# Side-chain swaps in a nanobody against ferrous iron transport protein A

The target was ferrous iron transport protein A from Clostridia.

Target sequence: MTVSLDSAPIGVRARVKNISDGNIGKKLMEMGIVPGTEIFVEGMAPLGDPIKISVRGYKLALRKNEAKRILAEI

Starting nanobody, numbered sequentially along the chain: QVQLQESGGGLVQAGGSLRLSCAASGRTFSRLRAGWFRQAPGKEREFVATVSSDGSSTVYADFVKGRFTLSRDNAKNMVYLQMNSLKPEDTAVYYCGAILTLSDITDANFYDYWGQGTQVTVSS

Co-folded model of the target and the binder:
Amino acid sequence: MTVSLDSAPIGVRARVKNISDGNIGKKLMEMGIVPGTEIFVEGMAPLGDPIKISVRGYKLALRKNEAKRILAEI
Amino acid sequence: QVQLQESGGGLVQAGGSLRLSCAASGRTFSRLRAGWFRQAPGKEREFVATVSSDGSSTVYADFVKGRFTLSRDNAKNMVYLQMNSLKPEDTAVYYCGAILTLSDITDANFYDYWGQGTQVTVSS
């Protein structure tokens, strides 16, 4: 099942399928978030923004609009 | 990984100034957003100011009203909070925090690295 990361359940492991074009997508890829990368959804604030993820041993806080750029398989 | 240590707190009269320093260990600190938060007894940790990893963008809480200036020196792994025109209501333990993010995050619950805090006491 493929979802944008902002719609992924808390506590799920997801594998990146695609990153949207644009400045946000470029910055995410420069941080090592690329197709094939495994992400764990750690949590989110009550309104779904921001979202905390773990990736390759580090944590990253994403705004909802940044997470929307990440298409992932759960 | 990243460790943070605050210094520069103390007792000061109202209207006075203090400069808080946050020393960071680790080469990855220059990739992190850094911020200052404060906590008075019986209150939640409150956002004060945050600065982007490269120092180019700074956000302040509304109560700061130009009295505080946040800066960083990545060559020295330091973050500074210059606090002027201090008021008794600024009395709190001040904490340095850091987070990996692309955005301005002011919610303390999302910051991953913390110092032990430094006490600021402003007498009337």
């Amino acid at each position: 099942m493929t979802v944008s990361l902002d719609s992924a359940p808390i506590g799920v492991r997801a594998r990146v399928k695609n990153i949207s074009d644009g400045n946000i997508g470029k910055k995410l890829m420069e941080m090592g978030i690329v197709p094939g990368t495994e992400i764990f959804v750690e949590g989110m604030a009550p309104l779904g923004d921001p979202i905390k993820i773990s990736v390759r041993g580090y944590k990253l806080a994403l705004r909802k609009n940044e997470a929307k750029r990440i298409l992932a398989e759960i | 990984q990243v460790q943070l240590q605050e210094s520069g707190g103390g007792l000061v009269q109202a209207g006075g100034s203090l400069r808080l320093s946050c020393a960071a260990s680790g080469r990855t600190f220059s990739r992190l957003r850094a911020g200052w938060f404060r906590q008075a007894p019986g209150k939640e940790r409150e956002f004060v100011a945050t600065v982007s990893s490269d120092g180019s963008s700074t956000v302040y809480a509304d109560f700061v009203k130009g009295r505080f200036t946040l800066s960083r020196d990545n060559a020295k792994n330091m973050v500074y909070l210059q606090m002027n025109s201090l008021k008794p209501e600024d009395t709190a333990v001040y904490y340095c925090g850091a987070i990996l993010t692309l955005s301005d995050i002011t919610d303390a619950n999302f910051y991953d690295y913390w110092g032990q805090g430094t006490q600021v006491t402003v007498s009337s």

All structures and binding effects described here were predicted by computation, and none was measured experimentally.

## Ser103 to Ile

The first round swapped Ser103, in the nanobody's CDR3 loop, for Ile. The serine lay against the target's Arg63 and hydrogen-bonded to its Glu66. The predicted call was much worse, and the starting design remained the current lead.

The variant could not be placed on the target with confidence. Isoleucine is bulkier than serine and has no hydroxyl, so it probably both crowded the site and left Glu66 without its partner.

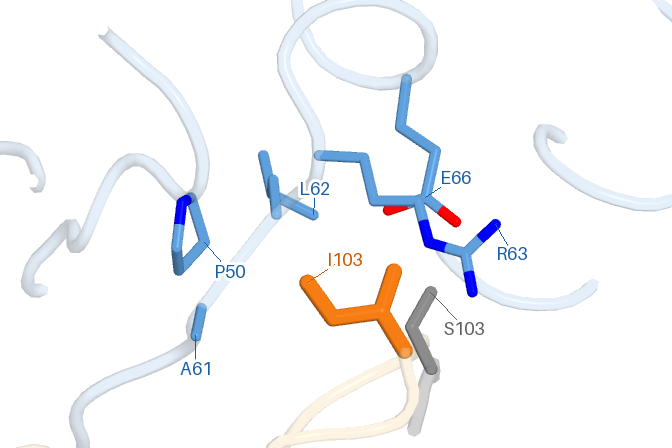
Ser103 to Ile near target Arg63 and Glu66, with the old side chain in gray, the new one in orange and target residues in blue. Here and below, any dashes link polar atoms that lie close in one sampled model; the text follows the consensus of the predictions, so the two can differ.

## Leu102 to Gly

Binder Leu102, also in CDR3, nestled against the target's helical residues Lys27, Leu28, Met31 and Glu66. With Gly in its place, predicted binding was sharply reduced.

No reliable bound arrangement emerged. Glycine removes the side chain and loosens the backbone, so the swap likely cost a hydrophobic anchor and some of the loop's definition.

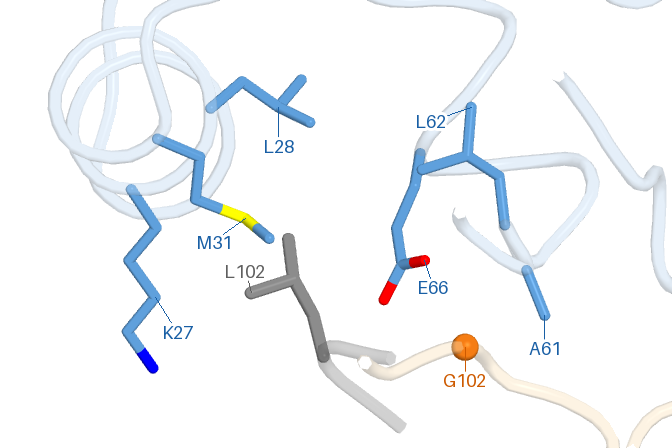
Leu102 to Gly, laid onto the earlier design's pose, with target Lys27, Leu28, Met31 and Glu66.

## Leu32 to Phe and Leu100 to Gln

This round paired Leu32 to Phe in CDR1 with Leu100 to Gln in CDR3. Leu32 had no consistent contact with the target, whereas Leu100 rested on target Met31, Tyr58 and Leu60 and formed a backbone-to-backbone hydrogen bond with Ala61. The pair appeared to impair modelled binding.

Phe32 likewise made no lasting contact. Gln100 kept the backbone bond and still touched Met31 and Tyr58, but it lost Leu60, and binder Ile105 lost target Arg63. A polar amide may suit this hydrophobic patch poorly, although the two swaps were not separated.

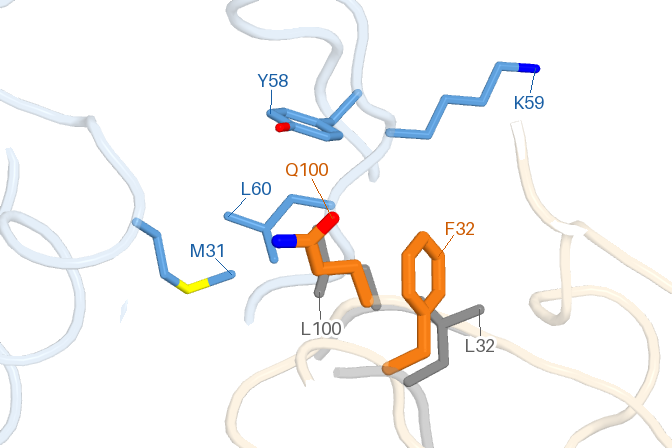
Leu100 to Gln and Leu32 to Phe, with target Met31, Tyr58, Lys59 and Leu60.

## Leu100 to Phe

Binder Leu100, on the patch formed by target Met31, Tyr58 and Leu60, was next swapped for Phe alone. The computed verdict was worse than the current lead.

Phe100 retained all the leucine's contacts, including the backbone bond, and also reached target Lys59. The contacts therefore did not explain the decline, though a rigid ring may fit less comfortably than leucine.

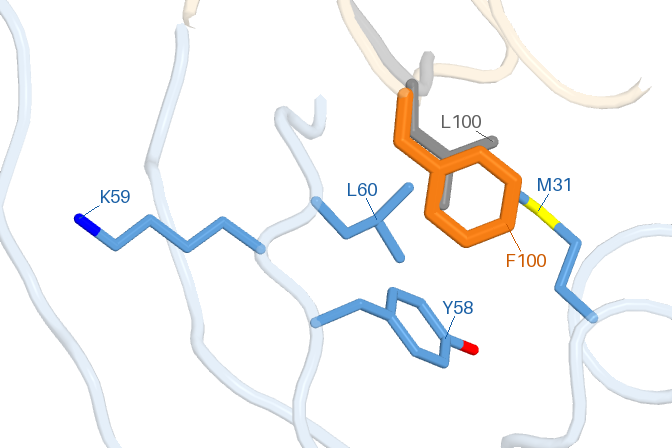
Leu100 to Phe beside target Met31, Tyr58, Lys59 and Leu60.

## Ser103 to Asp

Binder Ser103, which touched target Arg63 and hydrogen-bonded to Glu66, was swapped for Asp. With this change applied, binding was predicted to fall steeply.

The position of the nanobody on the target became uncertain. Aspartate might pair with an arginine, but it would also bring a negative charge close to Glu66. Like isoleucine, it cannot ordinarily donate a side-chain hydrogen bond, which suggested a shared cause.

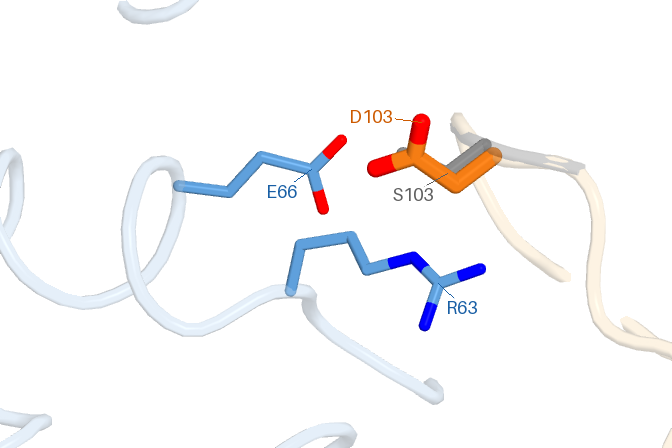
Ser103 to Asp with target Arg63 and Glu66.

## Leu100 to Pro and Ser103 to Asp

Here Leu100 to Pro accompanied Ser103 to Asp. In the current lead, the leucine covered target Met31, Tyr58 and Leu60 and bonded to the Ala61 backbone, while the serine engaged Arg63 and Glu66. The combination appeared to impair predicted binding severely.

There was no dependable model of the complex. Proline lacks an amide hydrogen and could disrupt backbone pairing, but Asp103 alone had already caused a large loss, so the proline's effect could not be judged.

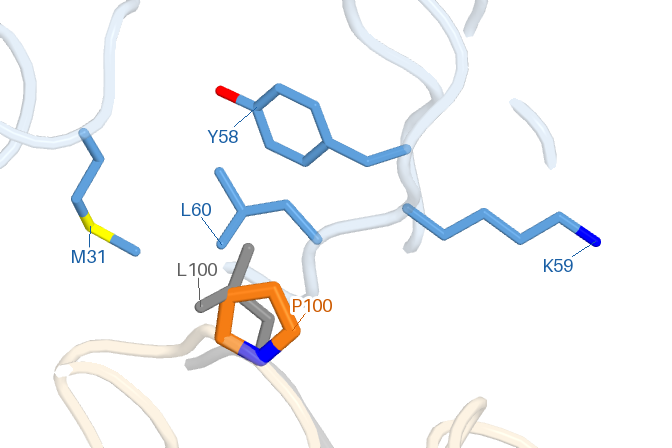
Leu100 to Pro with target Met31, Tyr58, Lys59 and Leu60.

## Leu102 to Asn and Ser103 to Asn

Binder Leu102 and Ser103 both became Asn. The former had lain against target Lys27, Leu28, Met31 and Glu66, and the latter had touched Arg63 and bonded to Glu66. The prediction was far worse.

The variant found no well-defined place on the target. Asn102 would offer a polar group to a largely hydrophobic surface, and Asn103, although a hydrogen-bond donor, might be too long to mimic serine. Either swap could have been responsible.

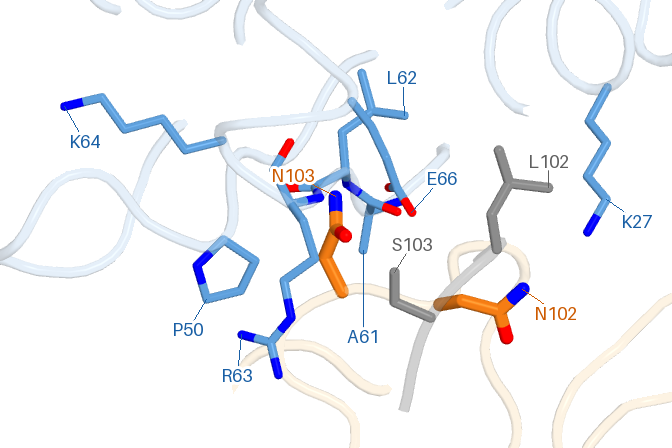
Leu102 to Asn and Ser103 to Asn, laid onto the earlier design's pose, near target Lys27, Arg63 and Glu66.

## Phe110 to Leu

Farther along CDR3, Phe110 spread across target Met44, Ala45, Pro50, Ile51 and Lys52, and its backbone hydrogen-bonded to Lys52. With Leu substituted, expected binding was reduced.

Leu110 kept the backbone bond but rested only on Pro50. Elsewhere, binder Leu100 gained target Lys59 and binder Ile105 lost Arg63. Hydrophobicity alone was apparently insufficient, perhaps because leucine could not cover the surface that the flat ring had.

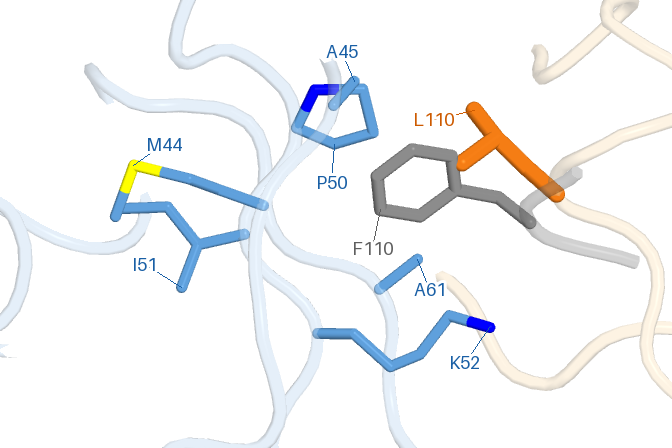
Phe110 to Leu with target Met44, Ala45, Pro50, Ile51 and Lys52.

## Thr101 to Val

In CDR3, Thr101 sat against the target's strand residue Ala61 and hydrogen-bonded to its backbone. Swapping it for Val appeared to weaken computed binding.

Val101 still touched Ala61, but the hydrogen bond was gone. Binder Ile99 also lost Ala61, and binder Ser103 and Ile105 no longer lay against Arg63. Valine keeps threonine's branched bulk without its hydroxyl, and an extra methyl facing the target backbone may have nudged the loop away.

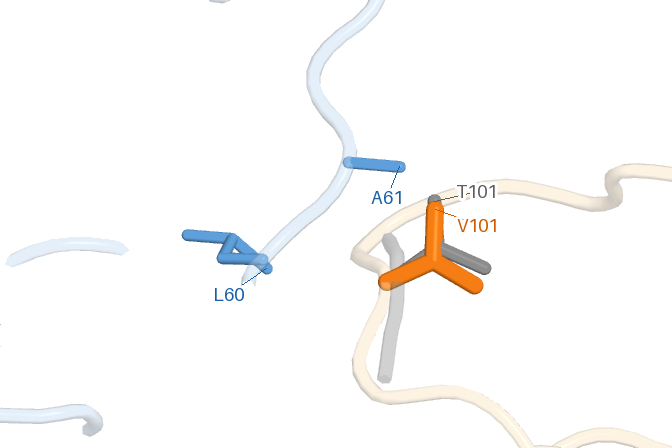
Thr101 to Val beside target Leu60 and Ala61.

## Ile105 to Arg

Ile105 in CDR3, which leaned on the target's loop residues Pro50 and Arg63, was swapped for Arg. The modelled call was much worse.

No trustworthy pose was obtained. A long, positively charged side chain would plausibly repel target Arg63 while giving up the compact hydrophobic fit against Pro50.

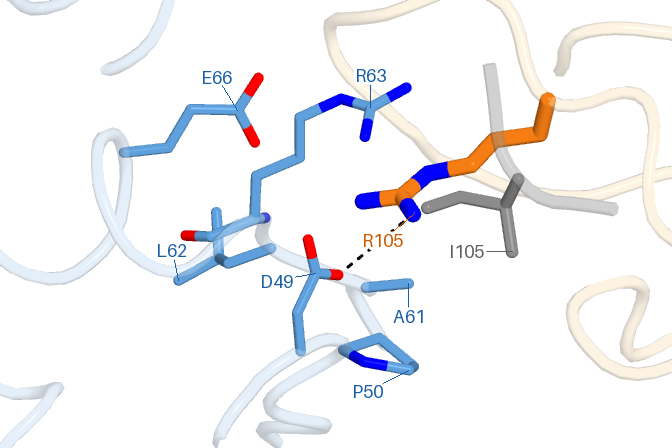
Ile105 to Arg near target Asp49, Pro50, Arg63 and Glu66.

## Phe110 to Tyr

Binder Phe110, whose ring met target Met44, Ala45, Pro50, Ile51 and Lys52, was swapped for Tyr. With the hydroxyl added, predicted binding was reduced.

Tyr110 preserved the backbone bond to Lys52, but its packing shrank to Ala45 and Pro50. The hydroxyl may have kept the ring from settling as closely. Together with the leucine result, this pointed to a site sensitive to exact shape.

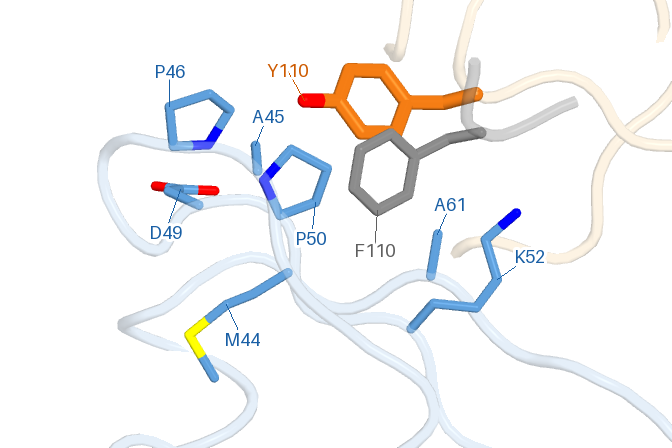
Phe110 to Tyr with target Met44, Ala45, Pro50 and Lys52.

## Leu100 to Tyr and Asp112 to Tyr

Tyrosine replaced both Leu100 and Asp112 in CDR3. The leucine had contacted target Met31, Tyr58, Leu60 and the Ala61 backbone, and the aspartate had formed a salt bridge with target Lys52. Together, the swaps appeared to impair modelled binding.

Tyr100 kept the leucine's contacts, while Tyr112 traded the salt bridge for packing against Lys52, Lys59 and Leu60. The backbone bond to Lys52 shifted from binder Phe110 to Asn109. The lost charge pair may have mattered, but a ring at position 100 had already fared worse, so the cause remained unresolved.

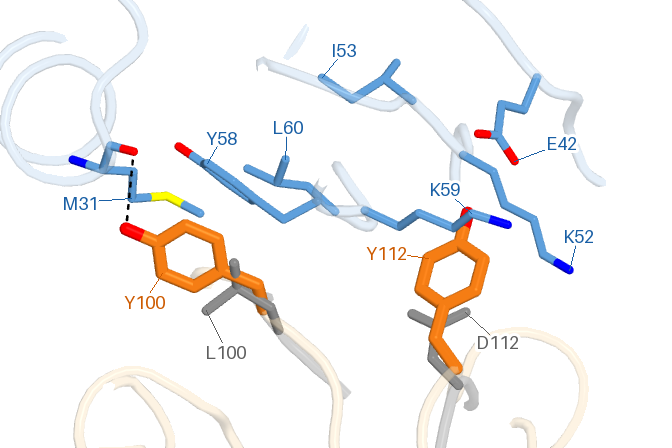
Leu100 to Tyr and Asp112 to Tyr with target Met31, Lys52, Tyr58, Lys59 and Leu60.

## Ser103 to Met and Phe110 to Val

This round combined Ser103 to Met with Phe110 to Val. The serine had bonded to target Glu66 beside Arg63, and the phenylalanine had covered the target surface around Met44, Pro50 and Lys52. The computed verdict was far worse.

The complex could not be modelled with confidence. Methionine cannot replace the hydroxyl, and valine is much smaller than the ring, so both contacts may have suffered. Neither swap was tested alone.

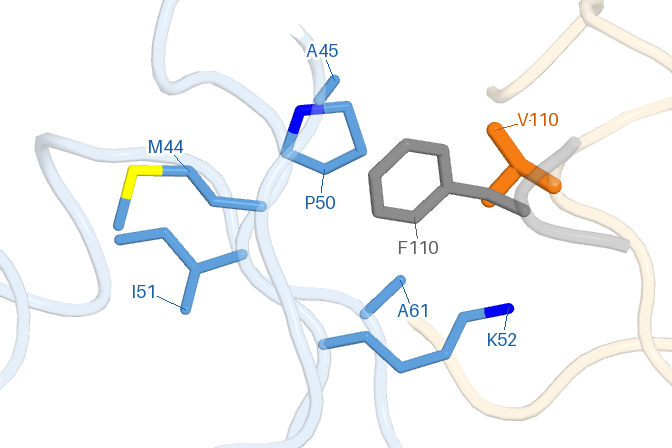
Phe110 to Val with target Met44, Ala45, Pro50, Ile51 and Lys52.

## Thr101 to Ala

Binder Thr101, which touched target Ala61 and hydrogen-bonded to its backbone, was swapped for Ala. With this change applied, predicted binding was enhanced, and the variant became the current lead.

Ala101 stayed against Ala61 without the hydrogen bond, and binder Ile105 now reached Ala61 too. Valine and alanine both lacked the hydroxyl yet had opposite effects, so the bond itself was evidently dispensable. The smaller side chain probably let the loop settle closer to the target strand.

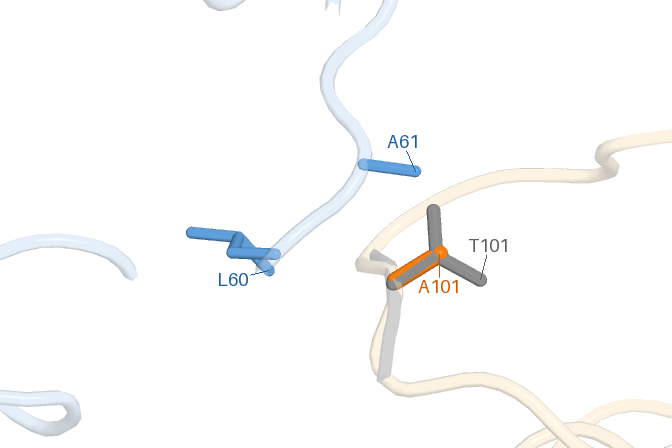
Thr101 to Ala beside target Leu60 and Ala61.

## Ile99 to Leu and Asp104 to Glu

Ile99 to Leu and Asp104 to Glu, both in CDR3, were made on the Ala101 design. There, Ile99 rested on target Ala61 and Asp104 only grazed target Arg63. The pair appeared to improve predicted binding, and both swaps were carried into the current lead.

Leu99 made only marginal contact with Ala61, whereas Glu104 formed a salt bridge with Arg63. Glutamate's extra methylene plausibly brought its charge within reach of the arginine, although the gain could not be assigned to either swap alone.

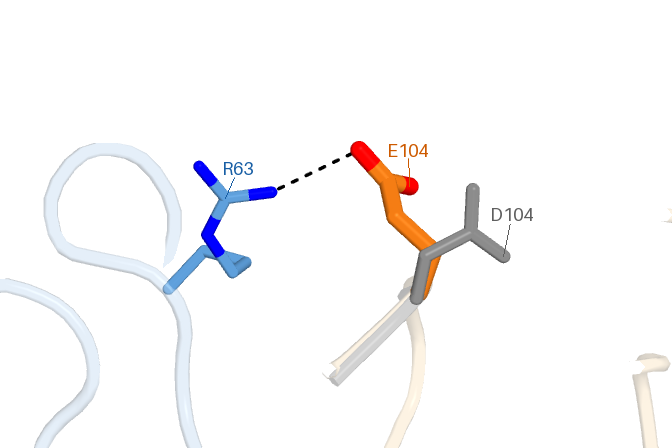
Asp104 to Glu with target Arg63.

## Leu100 to Phe and Ile105 to Pro

Leu100 to Phe was combined with Ile105 to Pro. In the current lead, Leu100 met target Met31, Tyr58, Leu60 and the Ala61 backbone, and Ile105 lay against Pro50, Ala61 and Arg63. The predicted call was much worse, and neither swap was kept.

No convincing bound pose remained. Phe100 alone had caused a more moderate loss in the starting design, which suggested that proline added to the damage, perhaps by constraining the loop and removing isoleucine's packing. Pro105 was not tested separately.

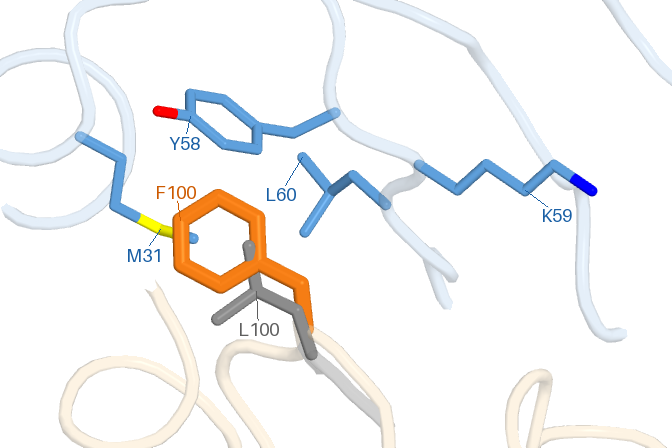
Leu100 to Phe with target Met31, Tyr58, Lys59 and Leu60.

## The resulting design and the target's preferences

The best design overall carried Ile99 to Leu, Thr101 to Ala and Asp104 to Glu. It was predicted to bind far better than the starting nanobody, with a confidently modelled interface.

Final sequence: QVQLQESGGGLVQAGGSLRLSCAASGRTFSRLRAGWFRQAPGKEREFVATVSSDGSSTVYADFVKGRFTLSRDNAKNMVYLQMNSLKPEDTAVYYCGALLALSEITDANFYDYWGQGTQVTVSS

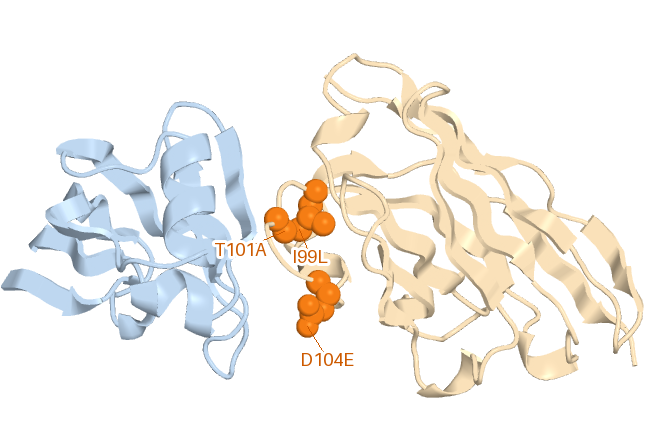
The whole final complex, with the target in pale blue, the binder in pale orange and the side chains that differ from the start as orange spheres.

CDR3 carried the interface, and the predictions favored well-fitted hydrophobic side chains at four binder positions. These were Leu100 on target Met31, Tyr58 and Leu60; Leu102 against the helical surface around Leu28 and Met31; Ile105 on Pro50, Ala61 and Arg63; and Phe110 across Met44, Ala45, Pro50, Ile51 and Lys52. Backbone hydrogen bonds tied binder positions 100 and 110 to target Ala61 and Lys52, respectively.

Among these anchors, the predictions favored a small alanine at binder position 101 and a serine at 103 to hydrogen-bond with target Glu66. The best design also paired binder Glu104 with target Arg63 and binder Asp112 with target Lys52, although neither salt bridge was tested in isolation.

The predictions argued against a larger or charged replacement for Ser103, glycine at 102, valine at 101, positive charge at 105, an aromatic ring at 100, and leucine or tyrosine at 110. Proline in the loop and polar amides at 100 or 102 also fared poorly, though only in combined swaps. Overall, the modelled target favored a close fit and well-placed polar partners over added bulk.